# Notebook: a nanobody against ribonuclease 3 from Bacillota

The target is ribonuclease 3, an enzyme that cuts double-stranded RNA. The binder is a nanobody of 113 residues, numbered sequentially along its chain. All structures and all effects on binding described here are computed by a prediction model; none is measured in a laboratory.

Target sequence: MRLKGGQFKLSCKEAVELLEALGWPVQNEALYQEALTHSSYAYEQESLGSNERLEFLGDAVLELVISEYFFKAFLHDSEGKLSLMRHNVVNEKSLAQIAREINLGTYLKLGKGEMQSGGAEKSSVLADALEALIGALFLDLGYQAASSLIIALFKPILAAVERGDIPLLDYKTMLQETCQSRIGKNPVYRITAEFGPPHDKTFQAVVKLDNKVIGTGMGKSKKDAEQSAAQAAWESLEF

Starting nanobody sequence: DVQLQASGGGSVQAGGSLRLSCVASQNISNIITLGWYRQVPGSQRERVALIMSDYIYYAGSVEGRFTISRDNAKNSIYLQMNNLKPEDSAVYYCRAFSGKEYWGQGTQVTVSS

This is the structural model for those sequences.
């Protein structure tokens, strides 16, 4: 139940409370109110303001900020390595984690049905709202200020990726998606060799596309070898 | 949990300077927002200066006179307060935000006319 007018709200906190907690120098509060308004709420209120367009913008802003950060920080790493590091930051799991760290769900305006199904805790809802918030920040303060604030917000994840502590995304999955979307074909893996004693084996794998080997890898399990082969292929592919 | 210890307050005449220090119990390099607030009895706390990565915010009333800085190696933040005015008299609190708010115990600054 929601109380309006001069009464205290029981279902969510106001956008301004989040901005004050973060310490963000807000100029246009309405942008952030819109960023925290889920489409289910806008639909139930028959209003036109929901966060989808801000999410669209925020996705691009976040991609650019993180790309620029890694570009400057890792001068000697290949484009493939930079792309992988960025992907480990700019993904639903990481965005939802950051959103939970700042309790973003308590500030979301959700429709009754979405709220009852646990929408304030869903990774997709949280990630989309965080991107919308980033879009609002960019529109409100411009790129330089937004970039600095986004880096501050993402620092724990950025630090973990830089140390190698965050599990990287599955190279096999990334390679499959790229090959399927661009040329309509799937890579195929094969274990080509095993080395070492039974309790400490090393495996060799290849990955093929159109019956051509496009990557070779080694690992302590067949799965690890295949991931290594996928990584080699990913880093060498040009589309 | 982050514990914060603020120090460096005291009494000074108008036009004088003070430097506040705040030492954190944990590594501050990954904290989202660090900074200083102040409170006059009977009023709400107000933002004075904040650091968010490379972004620094100053309240309009202190801009140009106060400088916030940090030293990650010492887990410390500082507030250099120059050209102090009687209206700067308050209890100054350091604050860290990283999902939760963490506050220091405050340090009194008193500026005489």
């Amino acid at each position: 139940m929601r109380l309006k007018g001069g009464q205290f709200k029981l279902s969510c906190k106001e956008a301004v409370e989040l901005l004050e907690a973060l310490g963000w120098p807000v100029q246009n509060e309405a942008l952030y109110q819109e960023a925290l308004t889920h489409s289910s709420y806008a639909y139930e209120q028959e209003s036109l303001g929901s966060n989808e367009r801000l999410e669209f913008l925020g996705d691009a802003v976040l991609e650019l900020v993180i790309s620029e950060y890694f570009f400057k920080a890792f001068l000697h790493d290949s484009e493939g390595k930079l792309s992988l590091m960025r992907h480990n930051v700019v993904n639903e799991k990481s965005l939802a984690q950051i959103a939970r760290e700042i309790n973003l769900g308590t500030y979301l305006k959700l429709g009754k049905g979405e709220m009852q199904s646990g929408g304030a805790e869903k990774s997709s809802v949280l990630a989309d709202a965080l991107e919308a918030l980033i879009g609002a920040l960019f529109l409100d303060l411009g790129y330089q200020a937004a970039s600095s604030l986004i880096i501050a917000l993402f620092k724990p994840i950025l630090a973990a990726v830089e140390r190698g502590d965050i599990p990287l995304l599955d190279y096999k999955t990334m390679l499959q998606e790229t090959c399927q979307s661009r040329i309509g074909k799937n890579p195929v893996y094969r274990i080509t060799a095993e080395f070492g004693p039974p309790h400490d084996k090393t495996f060799q794998a290849v990955v093929k596309l159109d019956n051509k080997v496009i990557g070779t890898g080694m690992g302590k399990s067949k799965k690890d070898a295949e991931q290594s082969a996928a990584q080699a292929a990913w880093e060498s592919l040009e589309f | 949990d982050v514990q914060l210890q603020a120090s460096g307050g005291g009494s000074v005449q108008a036009g004088g300077s003070l430097r506040l220090s705040c030492v954190a119990s944990q590594n501050i390099s990954n904290i989202i927002t660090l900074g200083w607030y102040r409170q006059v009895p009977g009023s709400q706390r107000e933002r004075v200066a904040l650091i968010m990565s490379d972004y620094i915010y100053y309240a309009g009333s202190v801009e140009g006179r106060f400088t916030i800085s940090r030293d990650n190696a010492k887990n410390s933040i500082y507030l250099q307060m120059n050209n102090l005015k009687p209206e700067d008299s308050a209890v100054y609190y350091c604050r860290a935000f990283s999902g939760k708010e963490y506050w220091g115990q405050g340090t009194q600054v008193t500026v005489s006319s």

The starting design sits on a largely nonpolar patch of the target, made of the 20–25 stretch and a helix running through Ala145, Leu149 and Ala152. From CDR1, Asn30 touches target Lys155, Ile32 touches Leu153, and the Thr33 side chain hydrogen-bonds to the backbone of Leu22. From CDR2, Leu50 and Met52 meet Gly23, with Met52 also on Leu149; Ser53 rests on Ala152, and Tyr55 covers Pro25, Ala145 and Leu149. From CDR3, the Arg95 side chain hydrogen-bonds to the backbone of Ala21, while Phe97 lies against Ala21 and Leu22.

Each variant below is compared with the working design, meaning the best one so far.

## 1. Met52Ile and Ser98Asn

Met52, in CDR2, lies against target Gly23 and Leu149. Ser98, in CDR3, has no steady contact with the target.

This variant is predicted to bind better than the starting design, and both substitutions are carried forward. Ile52 keeps Leu149 but gives up Gly23, and Asn98 still has no steady contact. Nearby, Ser53 now meets Ser148 and Tyr57 meets Pro25. Isoleucine is nonpolar like methionine but more compact, which may suit this patch; the pair is not separated, so neither change earns the credit alone.

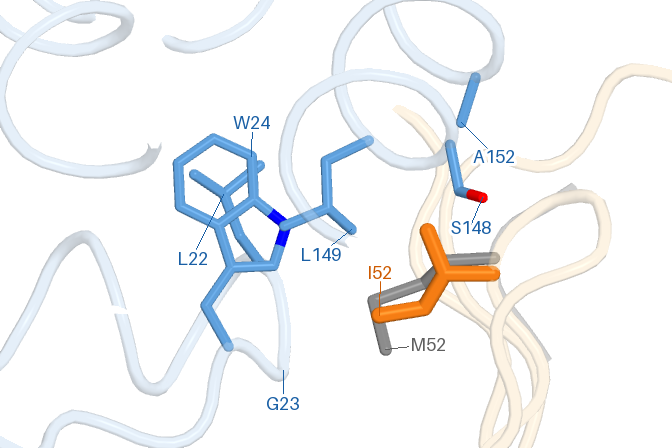
Close-up of Met52Ile, with the old side chain gray, the new one orange and target residues Leu22, Gly23, Trp24, Ser148, Leu149 and Ala152 blue. Here and below, any dashes link polar atoms that lie close in one sampled model; the text follows the consensus of the predictions, so the two can differ.

## 2. Thr33Ile and Tyr55Arg

Thr33, in CDR1, hydrogen-bonds through its side chain to the backbone of target Leu22 and also touches that residue. Tyr55, in CDR2, rests on Ala145.

The variant scores far below the working design, which stays unchanged. The model no longer places the binder with confidence, so there are no new contacts to read. Isoleucine cannot make threonine's side-chain hydrogen bond, and arginine puts a charge where an aromatic ring met alanine. Either could plausibly hurt, and this result does not say which does.

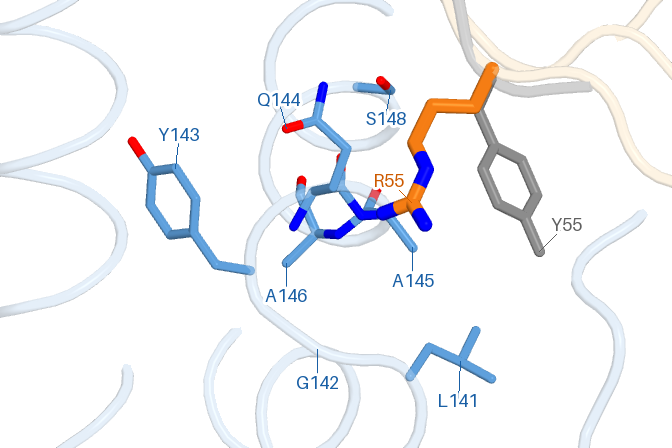
Close-up of Tyr55Arg, laid onto the earlier design's pose, with target residues Leu141 to Ala146 and Ser148.

## 3. Ser53Gly and Phe97Met

Ser53, in CDR2, touches target Ser148 and Ala152. Phe97, in CDR3, covers Ala21 and Leu22.

Predicted binding is far worse, and neither substitution is kept. Again the model offers no trustworthy placement. Glycine removes a side chain and methionine removes an aromatic ring, so contact is probably lost at one or both places, but the blame cannot be divided.

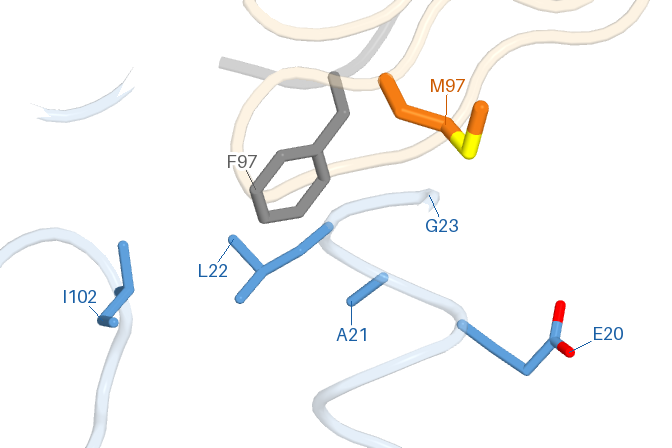
Close-up of Phe97Met, with target residues Glu20, Ala21, Leu22, Gly23 and Ile102.

## 4. Leu50Ala

Leu50, in CDR2, makes only marginal contact with target Gly23.

With this single substitution the variant scores above the working design, and Ala50 is carried forward. Ala50 itself meets Gly23 just as lightly. The differences lie around it: Arg47, in the framework, now touches Gly23, and Ile52 reaches Trp24. A smaller side chain at 50 may leave room for these neighbors to settle closer.

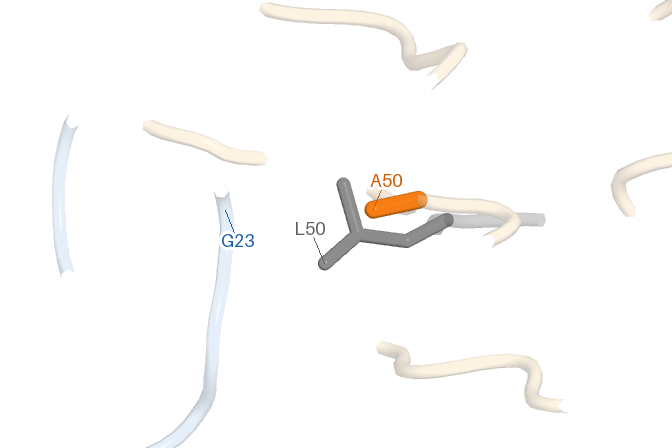
Close-up of Leu50Ala, with target residue Gly23.

## 5. Gly99Phe

Gly99, in CDR3, only grazes target Glu101, Ile102 and Asn103, having no side chain to offer them.

The variant is predicted to bind better, and Phe99 joins the working design. The new ring lies against Glu101, Ile102 and Leu153. Ile32 gains Ala152, while Thr33 loses its packing on Leu22 and Tyr55 loses Pro25. The likely gain is a large nonpolar surface where there was almost none, enough to outweigh the losses.

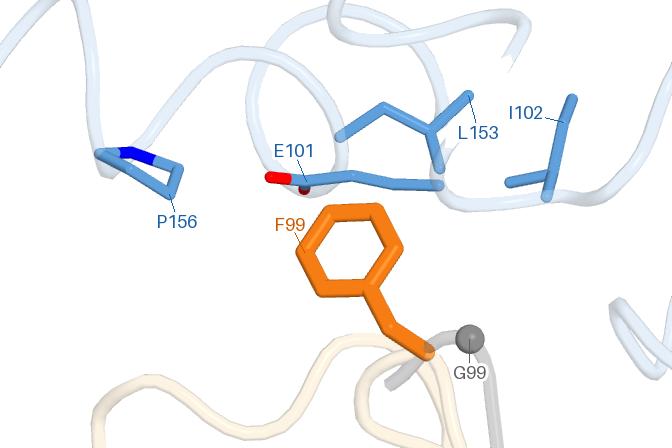
Close-up of Gly99Phe, with target residues Glu101, Ile102, Leu153 and Pro156.

## 6. Arg95Leu and Phe99Met

Arg95, in CDR3, hydrogen-bonds through its side chain to the backbone of target Ala21 and touches that residue. Phe99 covers Glu101, Ile102 and Leu153.

This variant falls far below the working design, and both residues revert. No reliable pose emerges. Leucine cannot form arginine's hydrogen bond, which may well matter, but the simultaneous loss of the ring at 99 keeps the cause open.

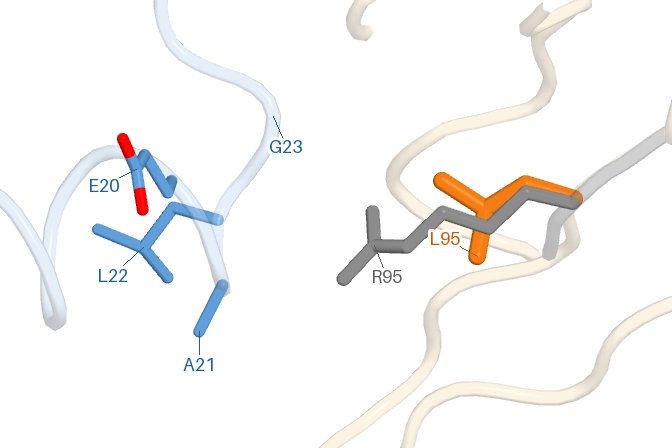
Close-up of Arg95Leu, laid onto the earlier design's pose, with target residues Glu20, Ala21, Leu22 and Gly23.

## 7. Asn30Asp and Arg95Ser

Asn30, in CDR1, rests on target Lys155. Arg95 holds the backbone of Ala21, as before.

Predicted binding is again far worse, and the working design stands. The placement is too uncertain to yield contacts. An aspartate near a lysine would not be an obvious problem by charge, so the shortening of Arg95 to serine is the easier suspect, though the two substitutions are not tested apart here.

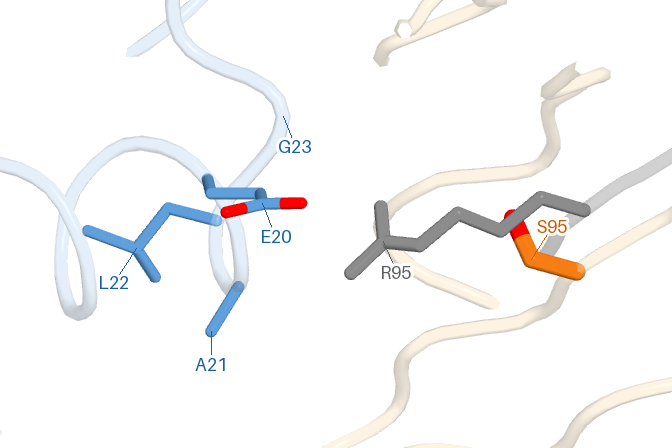
Close-up of Arg95Ser, with target residues Glu20, Ala21, Leu22 and Gly23.

## 8. Tyr55Arg

This substitution appeared earlier beside Thr33Ile; now it stands alone. Tyr55 touches target Ala145.

On its own it still scores far below the working design, so Tyr55 stays. The model loses confidence in the pose. Trading an aromatic ring for a charged chain beside a nonpolar alanine is a likely reason. The earlier pair's failure therefore needs no help from Thr33Ile, whose own effect remains unknown.

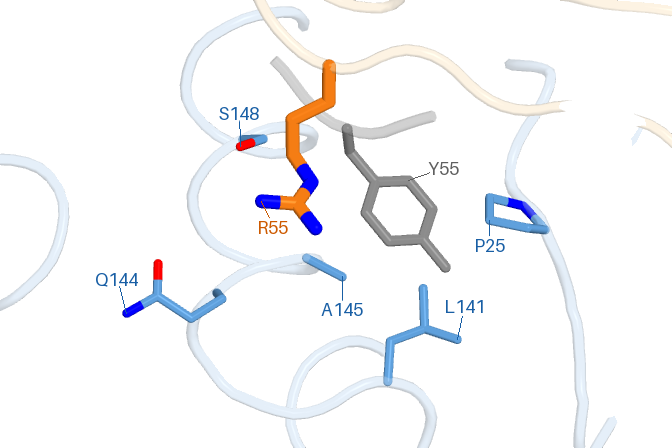
Close-up of Tyr55Arg, with target residues Pro25, Leu141, Gln144, Ala145 and Ser148.

## 9. Ser53Gln and Tyr55Lys

Ser53 touches target Ser148, and Tyr55 touches Ala145.

The variant is predicted to bind far worse, and nothing is carried forward. Its contacts cannot be read with any confidence. Lysine, like arginine, brings a positive charge in place of the ring, which fits the previous result; whether the bulkier glutamine also does harm is not resolved.

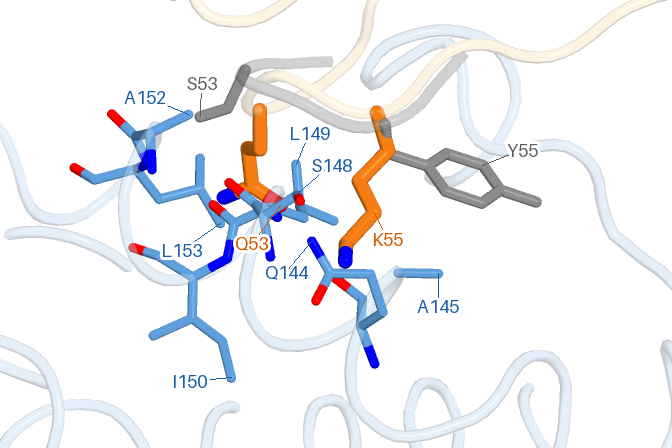
Close-up of Tyr55Lys and Ser53Gln, laid onto the earlier design's pose, with target residues Gln144, Ala145, Ser148, Leu149, Ile150, Ala152 and Leu153.

## 10. Ile52Val and Phe97Tyr

Ile52 touches target Trp24, Ser148 and Leu149. Phe97 covers Ala21 and Leu22.

This pair scores above the working design, and both substitutions are kept. Val52 retains only Leu149, while Tyr97 holds the same two residues as phenylalanine did. Tyr57 gains a side-chain hydrogen bond to the backbone of Gly23. That new bond may help offset the contacts lost at 52, but the contacts do not show which substitution brings the improvement.

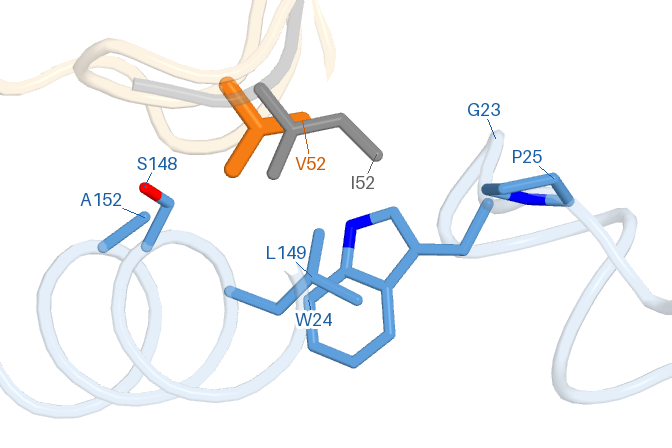
Close-up of Ile52Val, with target residues Gly23, Trp24, Pro25, Ser148, Leu149 and Ala152.

## 11. Tyr57Pro and Tyr97Met

Tyr57, in CDR2, hydrogen-bonds to the backbone of target Gly23 and touches Trp24 and Pro25. Tyr97 covers Ala21 and Leu22.

Far worse binding is predicted, and both tyrosines remain. No dependable pose is found. Proline's side chain cannot hydrogen-bond, and both substitutions remove an aromatic ring, so either loss, or both, could be responsible.

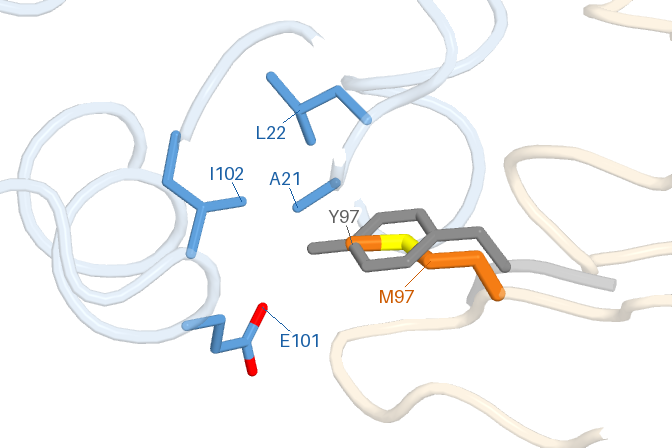
Close-up of Tyr97Met, with target residues Ala21, Leu22, Glu101 and Ile102.

## 12. Phe99Thr

Phe99 now touches target Glu101, Ile102 and Pro156.

The variant scores far below the working design, and Phe99 stays. Here the contacts can be read: Thr99 keeps Glu101 alone. Thr33 exchanges Gly23 for Leu22, and Tyr55 picks up Ser148, but these shifts do not make up the difference. Threonine is probably too small and too polar to replace the ring against Ile102 and Pro156.

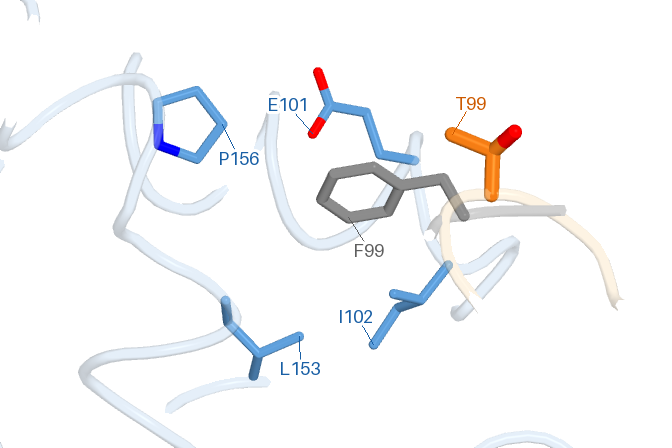
Close-up of Phe99Thr, with target residues Glu101, Ile102, Leu153 and Pro156.

## 13. Ser53Leu

Ser53 touches target Ser148, and this time it changes alone.

Predicted binding drops far below that of the working design, so serine is retained. The pose is not trustworthy. Leucine is larger and lacks serine's hydroxyl, so crowding or lost polarity beside Ser148 may explain the fall.

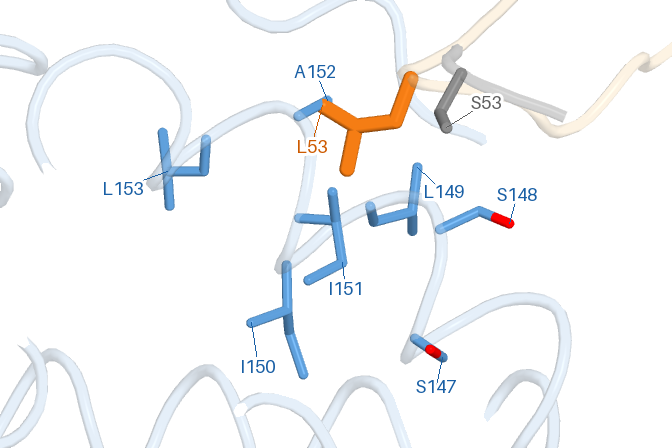
Close-up of Ser53Leu, laid onto the earlier design's pose, with target residues Ser147 to Ala152 and Leu153.

## 14. Arg95His

Arg95 hydrogen-bonds through its side chain to the backbone of target Ala21. It too now changes alone.

The variant is predicted to bind far worse, and arginine stays. The model cannot settle the complex. Histidine is shorter and usually uncharged, so it may not replace arginine's long, charged side chain; leucine and serine lack that side chain as well.

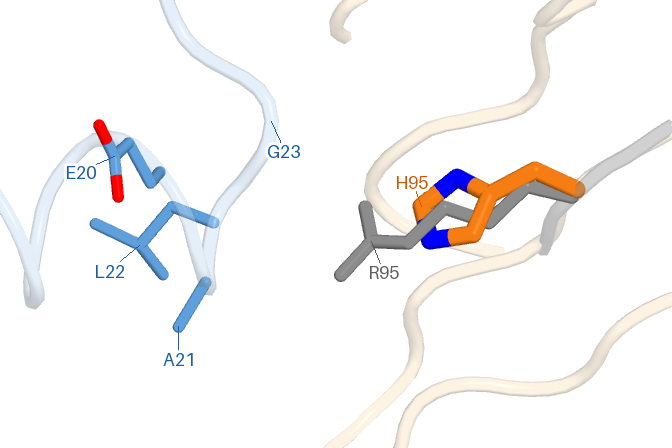
Close-up of Arg95His, laid onto the earlier design's pose, with target residues Glu20, Ala21, Leu22 and Gly23.

## The final design

The best design overall is the variant with Ile52Val and Phe97Tyr. Relative to the start it carries Leu50Ala, Met52Val, Phe97Tyr, Ser98Asn and Gly99Phe, and it is predicted to bind far better, with a confidently modelled interface.

Final nanobody sequence: DVQLQASGGGSVQAGGSLRLSCVASQNISNIITLGWYRQVPGSQRERVAAIVSDYIYYAGSVEGRFTISRDNAKNSIYLQMNNLKPEDSAVYYCRAYNFKEYWGQGTQVTVSS

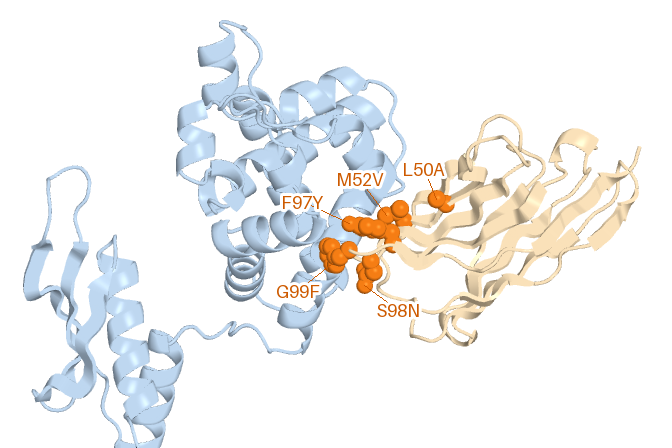
The whole final complex, with the target pale blue, the binder pale orange and the side chains that differ from the start shown as orange spheres.

## What this target wants from a binder

The predictions favor aromatic side chains spread across a mostly nonpolar surface, held by a few hydrogen bonds to the target's 21–23 backbone.

The clearest lessons come from substitutions tested alone. Position 99 favors phenylalanine against Glu101, Ile102 and Pro156; glycine offers too little and threonine does far worse. Position 55 favors tyrosine by Ala145, and arginine should be avoided; lysine fares no better, though it was tried only in a pair. Position 95 favors arginine, reaching the backbone of Ala21. Position 53 favors small, polar serine over leucine. Position 50, beside Gly23, favors alanine over leucine.

Other lessons are less certain. Position 52 seems to suit a compact nonpolar residue against Leu149, and position 97 an aromatic one on Ala21 and Leu22, but every substitution at either site came with another. The same doubt covers Thr33, Tyr57 and Asn30: their contacts argue for keeping them, while no variant tests them alone.